# Mutating a nanobody against a LysM domain-containing protein

The starting design is a 125-residue nanobody that meets its target, a LysM domain-containing protein from Selenomonadaceae, with all three CDR loops. Every structure and binding effect described here comes from computation, and none was measured.

Target sequence: MVGIAAISIGLTSRPAADTHLVEITYTVQPGDTWWSIVEHFRDMDADDRYIFDYKHEMEQLNGGIDTGNLTPGQTLRIQYRAKN

Starting nanobody: EVQLVESGGGLVEAGGSLRLSCVASGLTFSDYFLAWFRQVPGQEREFVSHISPSGRHTYYADSVKGRFTISRDNAKNAMYLQMNELKPDDTAVYYCAAGDPDLDSSRPAEGYDFWGQGTQVTVSS

The two are predicted to dock like this:
């Protein structure tokens, strides 16, 4: 039995409702900025996180990324919580 | 040169309303977070509200939530603050700011690199 709850406790233990974590690999498109990507996926996030908290989490997920110099075709790891 | 110019301040009785505007030149607002701050002489600048580059994410200080509404019009390179139910405690110089903050909630002005000269709002009882 995998104790998924133990991992989420270390990060956040407020999973409230029926949600699940989604992770995708996003390919940067022409015209994207870091903020346009962050705002787009924050809009999908069921946890309704403050935009800067969400941004910080995505930056941690992509450690070492130069958010000011995104290149079309570059890949990013993106996570959000979706409703079941 | 970059200029942010606030307007719309003035004297108003408690319970009244004002609408502040900020128009930029030399800077394209759509690339930036925009914010309103306010300052009473002898005090630190206080965060009032900010709005994301798209305009879809707005945030307010608890002291103004429900009374103030921030908005932006990227096509006009402008930002607005609708202030309703004004109180004497809202008296301050209001500043328009633009930047790319990496918000630490203890230092909300950090990351805002462009500032206007301010517009005075005075609320009488």
């Amino acid at each position: 039995m995998v104790g998924i709850a133990a991992i989420s406790i270390g990060l956040t233990s407020r999973p409230a409702a029926d949600t699940h974590l989604v992770e995708i690999t996003y390919t940067v498109q022409p015209g994207d900025t870091w903020w346009s990507i962050v705002e787009h996926f924050r809009d999908m996030d069921a946890d309704d996180r403050y935009i800067f908290d969400y941004k910080h989490e995505m930056e941690q997920l992509n450690g070492g990324i130069d958010t000011g110099n995104l290149t079309p075709g570059q890949t990013l790891r993106i996570q959000y919580r979706a409703k079941n | 040169e970059v200029q942010l110019v606030e307007s719309g301040g003035g004297l108003v009785e408690a319970g009244g309303s004002l609408r502040l505007s900020c128009v930029a030149s030399g800077l394209t607002f759509s690339d930036y977070f925009l914010a309103w701050f306010r300052q009473v002489p002898g005090q630190e600048r206080e965060f009032v509200s900010h709005i994301s580059p798209s305009g879809r994410h707005t945030y307010y200080a608890d002291s103004v939530k429900g009374r103030f509404t921030i908005s932006r019009d990227n096509a006009k390179n402008a930002m607005y603050l609708q202030m309703n139910e004004l109180k004497p405690d809202d008296t301050a110089v209001y500043y328009c700011a633009a930047g790319d903050p990496d918000l630490d909630s203890s230092r909300p002005a950090e990351g805002y690199d462009f500032w206007g000269q301010g517009t005075q709002v005075t609320v009488s009882s």

Numbering runs sequentially along each chain, with no antibody scheme applied. In CDR2, S52, S54 and H57 hydrogen-bond to the target's helical residue E39, while R56 and H57 engage target D43. Binder H50 and Y59 reach target Y50, in a loop. Binder F33 in CDR1, P53 in CDR2, and P101 and L103 in CDR3 rest against the target's aromatic W35 and F52.

Each trial mutates the nanobody and is compared with the reference, the best design up to that point.

## Trial 1: S52E and P53L

Q: In CDR2, S52 hydrogen-bonds to target E39 and P53 rests on target W35. What do glutamate and leucine do here?

A: Predicted binding is much weaker, and no reliable pose emerges. An acid beside E39 probably repels it, though losing the rigid proline could matter too.

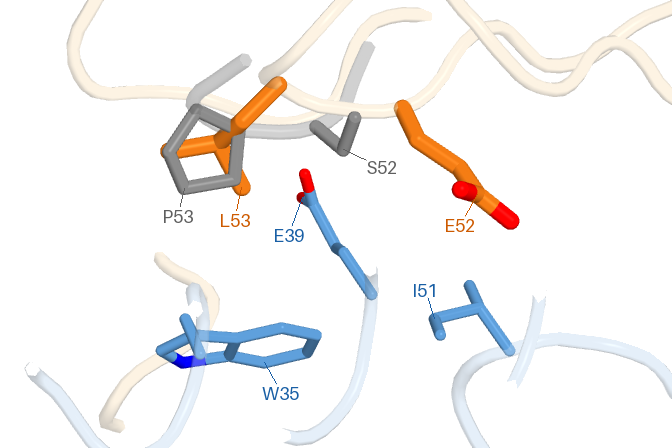
S52E and P53L near target W35, E39 and I51, with old side chains gray, new ones orange and target residues blue. The close-ups each come from a single predicted structure, whose polar contacts are dashed; only those that persist from model to model count as bonds in the text.

## Trial 2: L103M

Q: L103 in CDR3 lies against target Y50 and F52. How does methionine compare?

A: It ranks about the same, so leucine stays. M103 keeps the F52 contact but leaves Y50, suggesting that either greasy side chain can serve.

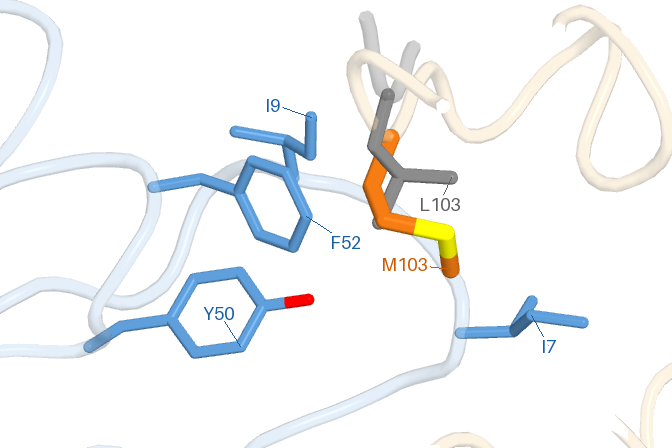
L103M with target I7, I9, Y50 and F52, the old binder overlaid on the new pose.

## Trial 3: H57D and D100V

Q: H57 in CDR2 hydrogen-bonds to target E39 and D43, and D100 in CDR3 to target W35. What follows when they become aspartate and valine?

A: The design ranks far worse and cannot be placed with confidence. Aspartate would face two acids, and valine's side chain cannot hydrogen-bond. Either might be responsible.

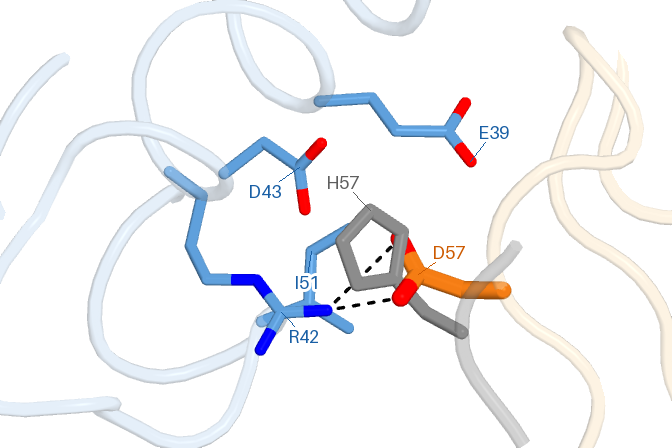
H57D beside target E39, R42, D43 and I51.

## Trial 4: P101D and S106G

Q: In CDR3, P101 leans on target F52, while S106 has no steady contact. How do aspartate and glycine fare?

A: Predicted binding is stronger, and this becomes the reference. D101 hydrogen-bonds to target T67 and the backbone of G68, while G106 grazes target Y50 and F52. The backbones of binder D101 and L103 now bond to target K55. Both mutations allow more backbone freedom, which may let the loop resettle, but their shares cannot be separated here.

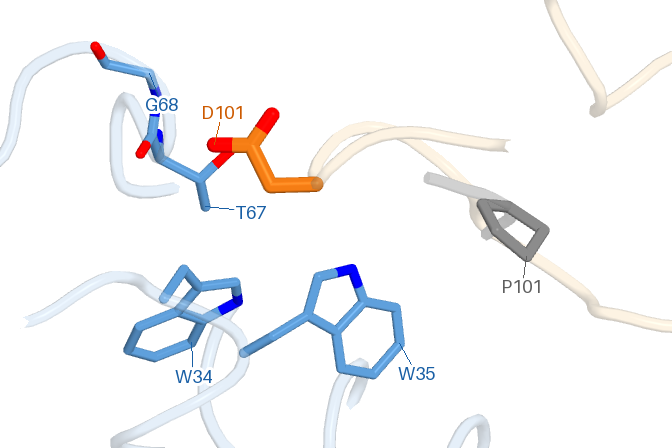
P101D with target W34, W35, T67 and G68, the old binder overlaid on the new pose.

## Trial 5: F33G and D104F

Q: F33 in CDR1 sits against target W35, I51 and F52, and D104 in CDR3 just brushes that F52. What about glycine at 33 and phenylalanine at 104?

A: The pair ranks far worse, with no dependable pose. Glycine plausibly leaves a hole against the hydrophobic patch, although the new ring may also interfere.

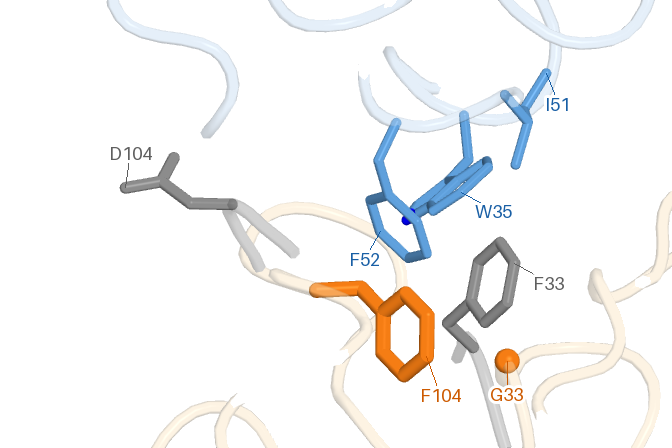
F33G and D104F near target W35, I51 and F52.

## Trial 6: P53A

Q: P53 rests on target W35. What does alanine do in its place?

A: Predicted binding weakens. A53 makes a backbone hydrogen bond to target E39 but loses the W35 contact. Proline's ring likely supplies both a packing surface and a fixed shape for CDR2.

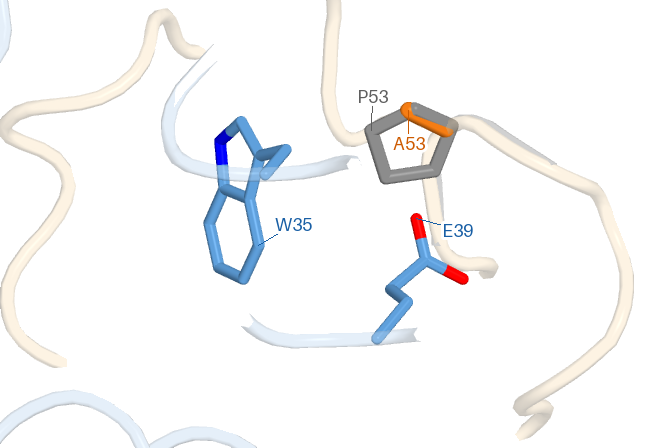
P53A beside target W35 and E39.

## Trial 7: S54G and G106D

Q: S54 holds target E39 through both side chain and backbone, while G106 skims target Y50 and F52. What happens with glycine at 54 and aspartate at 106?

A: The design ranks far worse, and its pose is uncertain. Losing the serine hydroxyl could loosen the hold on E39, and aspartate could crowd the aromatic rings.

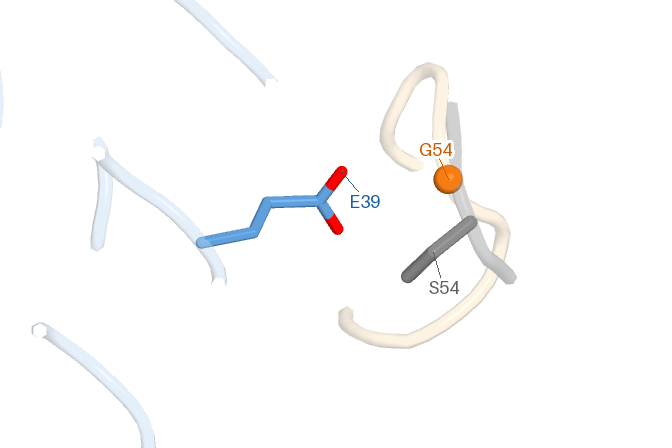
S54G next to target E39.

## Trial 8: F33S and R107Y

Q: F33 covers target W35, I51 and F52, while R107 in CDR3 has no lasting contact. How do serine and tyrosine perform?

A: Predicted binding is much weaker, with no trustworthy pose. As with F33G, the result suggests that position 33 needs a hydrophobic side chain, but both trials carry a second mutation.

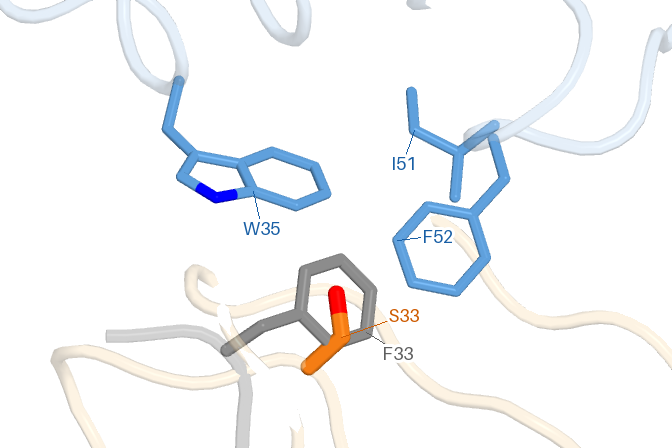
F33S facing target W35, I51 and F52.

## Trial 9: S105D

Q: S105 in CDR3 makes only glancing contact with target F52. What changes with aspartate?

A: It ranks better and becomes the reference. D105 hydrogen-bonds to target Y50, as do binder R107 and the backbone of G106, and R107 also lies against the ring. A carboxylate is a good acceptor for a tyrosine hydroxyl, and it seems to organize this stretch of loop around Y50.

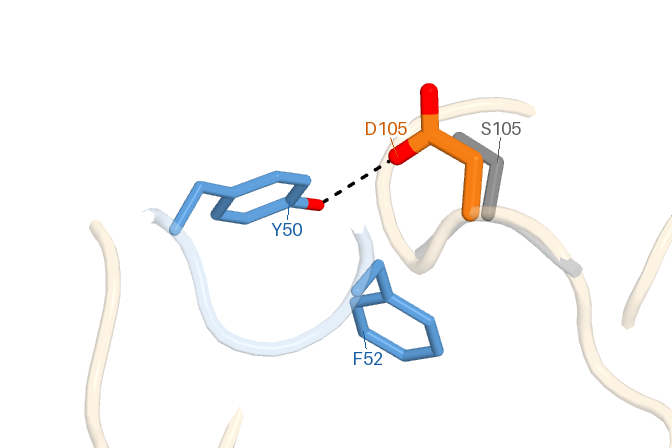
S105D with target Y50 and F52.

## Trial 10: D31F and S54Y

Q: D31 in CDR1 grazes target W35, and S54 hydrogen-bonds to target E39. What is the effect of making both aromatic?

A: Predicted binding is weaker. F31 meets target T33, and Y54 lies on target S36 and E39. Although the CDR2 backbone gains bonds to E39, the serine's side-chain bond disappears, as does the one from binder H57 to target D43. The added packing apparently does not repay those losses.

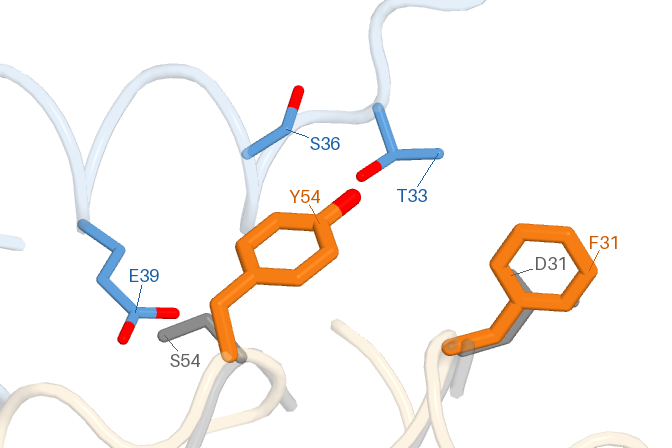
S54Y and D31F near target T33, S36 and E39.

## Trial 11: D101L

Q: D101 hydrogen-bonds to target K55, T67 and G68. How does leucine compare?

A: The ranking is essentially unchanged, and aspartate stays. L101 trades those bonds for packing on target W35. Position 101 appears to have both a polar and a hydrophobic option, so its hydrogen bonds alone may not explain trial 4.

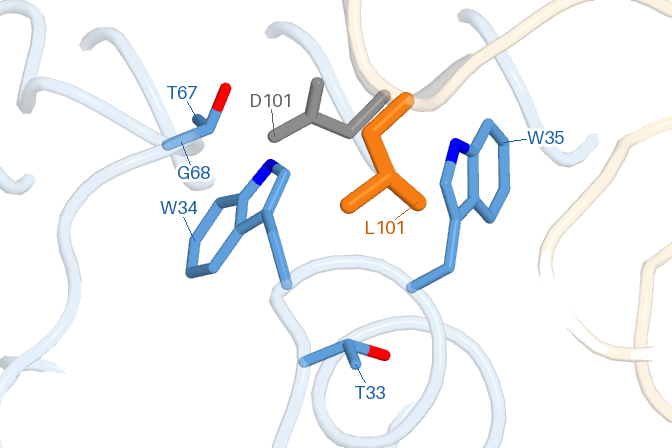
D101L among target T33, W34, W35, T67 and G68.

## Trial 12: F33V and D113L

Q: F33 contacts target W35, I51 and F52, while D113 in CDR3 has no steady partner. What do valine and leucine bring?

A: Predicted binding is stronger, giving a new reference. V33 still touches W35 and F52 but not I51, L113 makes no steady contact, and binder D101 loses its bond to target G68. These contacts do not explain the gain, and neither mutation can be credited alone. Position 33 can evidently do without an aromatic ring.

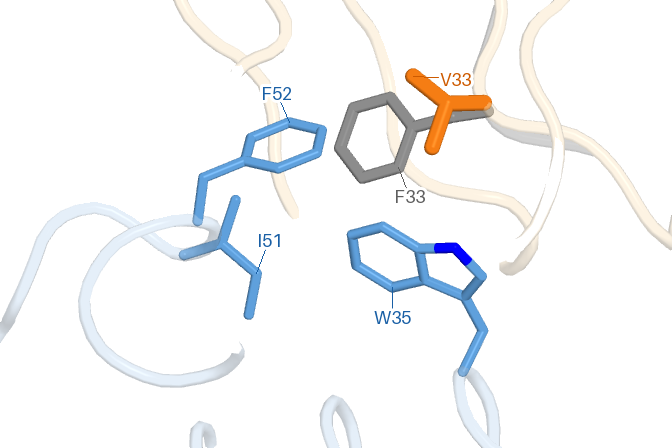
F33V against target W35, I51 and F52.

## Trial 13: G106S

Q: G106 bonds to target Y50 through its backbone. What if the original serine returns?

A: It ranks worse. S106 keeps the backbone bond, adds its own bond to Y50 and touches target F52, but binder H50 loses its bond to Y50. Even a small side chain may disturb the arrangement around this tyrosine.

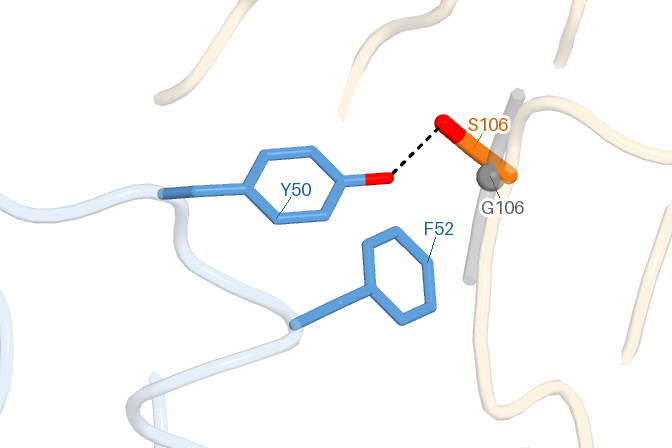
G106S beside target Y50 and F52.

## Trial 14: P53E

Q: P53 sits on target W35. How does glutamate behave there?

A: Predicted binding is much weaker. E53 retains the W35 contact and makes a backbone bond to target E39, but its negative charge lies close to that acid. Repulsion on top of the lost proline would explain a larger drop than alanine's.

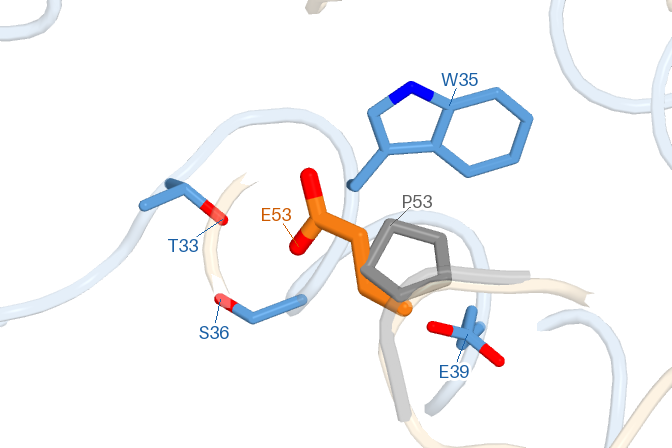
P53E with target T33, W35, S36 and E39.

## Trial 15: L103A and D105K

Q: L103 lies on target F52 and bonds to target K55 through its backbone, while D105 bonds to target Y50. What comes of alanine and lysine?

A: The design ranks far worse. A103 only brushes F52, K105 only brushes Y50 and F52, and binder G106 loses its backbone bond to Y50. CDR3 has probably given up both hydrophobic cover and a useful acceptor.

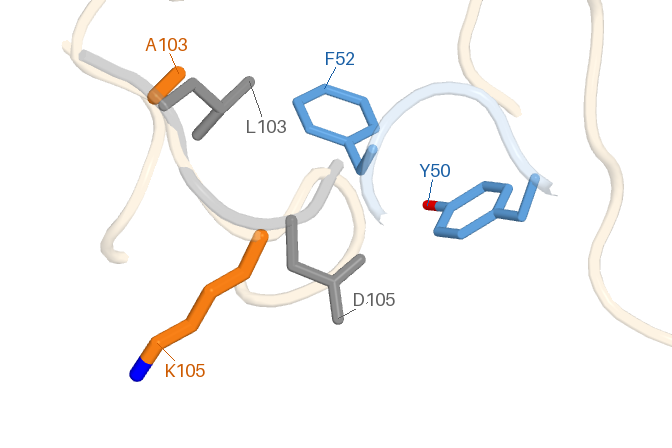
D105K and L103A near target Y50 and F52.

## Trial 16: P53K and Y59M

Q: In CDR2, P53 rests on target W35 and Y59 on target Y50. How do lysine and methionine fare?

A: Predicted binding is weaker. Both new residues keep those contacts, but K53 forms no salt bridge with target E39, and binder D101 slips from target K55. Losing proline's rigidity is a plausible cause, though Y59M may contribute.

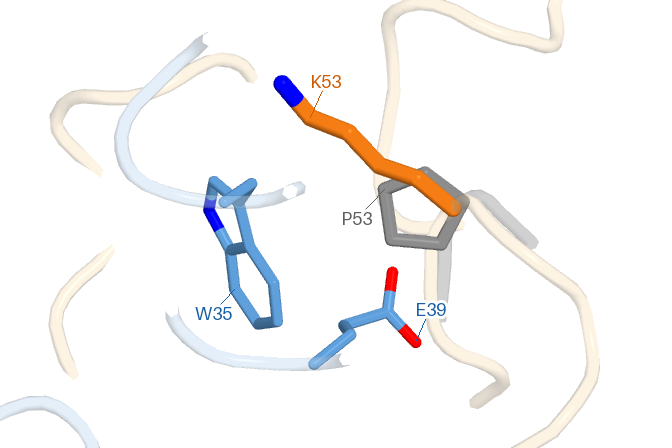
P53K with target W35 and E39, the old binder overlaid on the new pose.

## Trial 17: S52F and P53L

Q: S52 hydrogen-bonds to target E39, and P53 touches target W35. What happens with phenylalanine and leucine?

A: This ranks far worse. The new phenylalanine spreads over target W35, E39, I51 and F52, and L53 stays on W35. However, E39 loses its hydrogen bonds from binder positions 52 and 57. Covering a carboxylate while removing its partners is likely costly, as is replacing the proline.

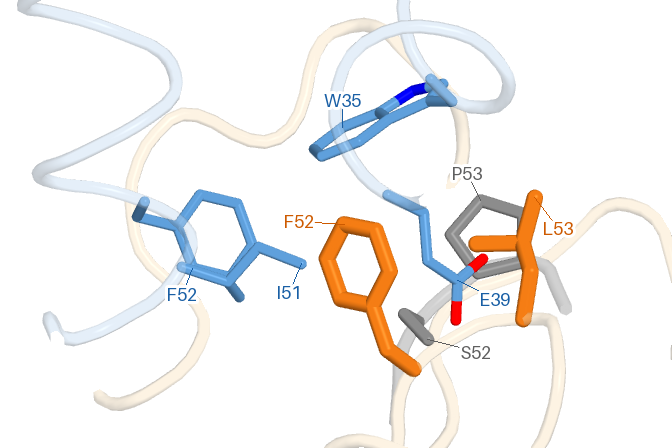
S52F and P53L against target W35, E39, I51 and F52.

## Trial 18: D105S and G106S

Q: D105 and the G106 backbone both hydrogen-bond to target Y50. What if both revert to serine?

A: Predicted binding is much weaker. S105 scarcely reaches Y50, S106 has no steady contact, and binder R107 no longer lies against the ring. The drop exceeds that of G106S alone, which supports a role for D105 in holding this loop in place.

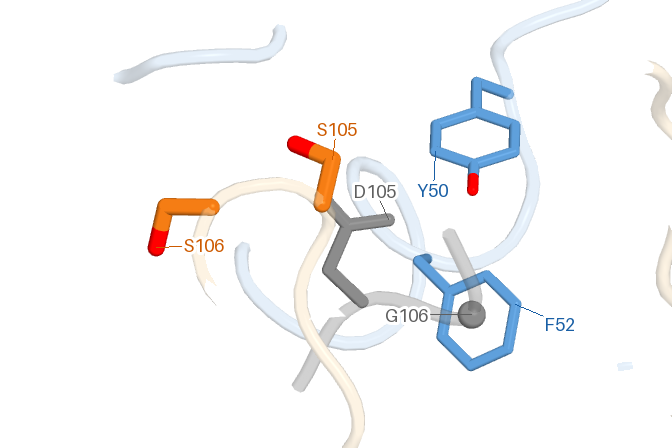
D105S and G106S near target Y50 and F52.

## The final design

The best design is the reference from trial 12, carrying F33V, P101D, S105D, S106G and D113L. It ranks far better than the start, and its interface is predicted with confidence.

Final nanobody: EVQLVESGGGLVEAGGSLRLSCVASGLTFSDYVLAWFRQVPGQEREFVSHISPSGRHTYYADSVKGRFTISRDNAKNAMYLQMNELKPDDTAVYYCAAGDDDLDDGRPAEGYLFWGQGTQVTVSS

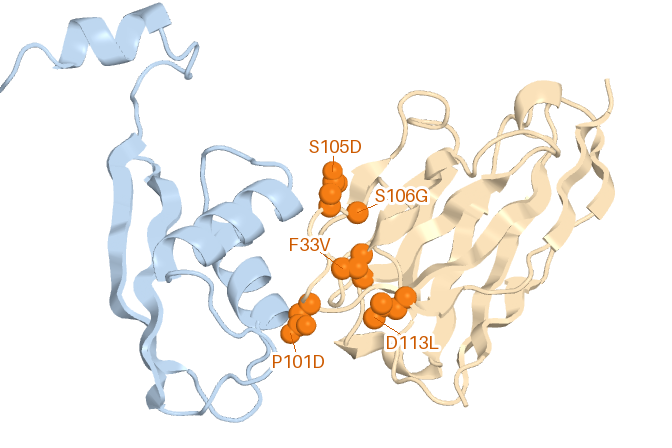
The final complex, with the target pale blue, the binder pale orange and side chains that differ from the start as orange spheres.

## What this target wants

At target E39 and D43, the predictions favor hydrogen-bond donors and a positive charge, supplied by binder S52, S54, R56 and H57. They also favor proline at 53, against target W35. Every design that replaced it ranked worse.

Over target W35 and F52, hydrophobic side chains of moderate size appear sufficient: valine at 33, and leucine or methionine at 103. Position 101 accepts either aspartate, facing target T67, or leucine, facing W35.

Around target Y50, the predictions favor aspartate at 105 followed by glycine at 106, with binder H50, Y59 and R107 completing the site.

They disfavor acids near target E39, bulky replacements for the CDR2 serines, and a side chain at 106. Very small residues at 33 and 103 also look risky, though these were tried only in pairs. Extra contacts tend to help little when they displace existing hydrogen bonds to E39 or Y50.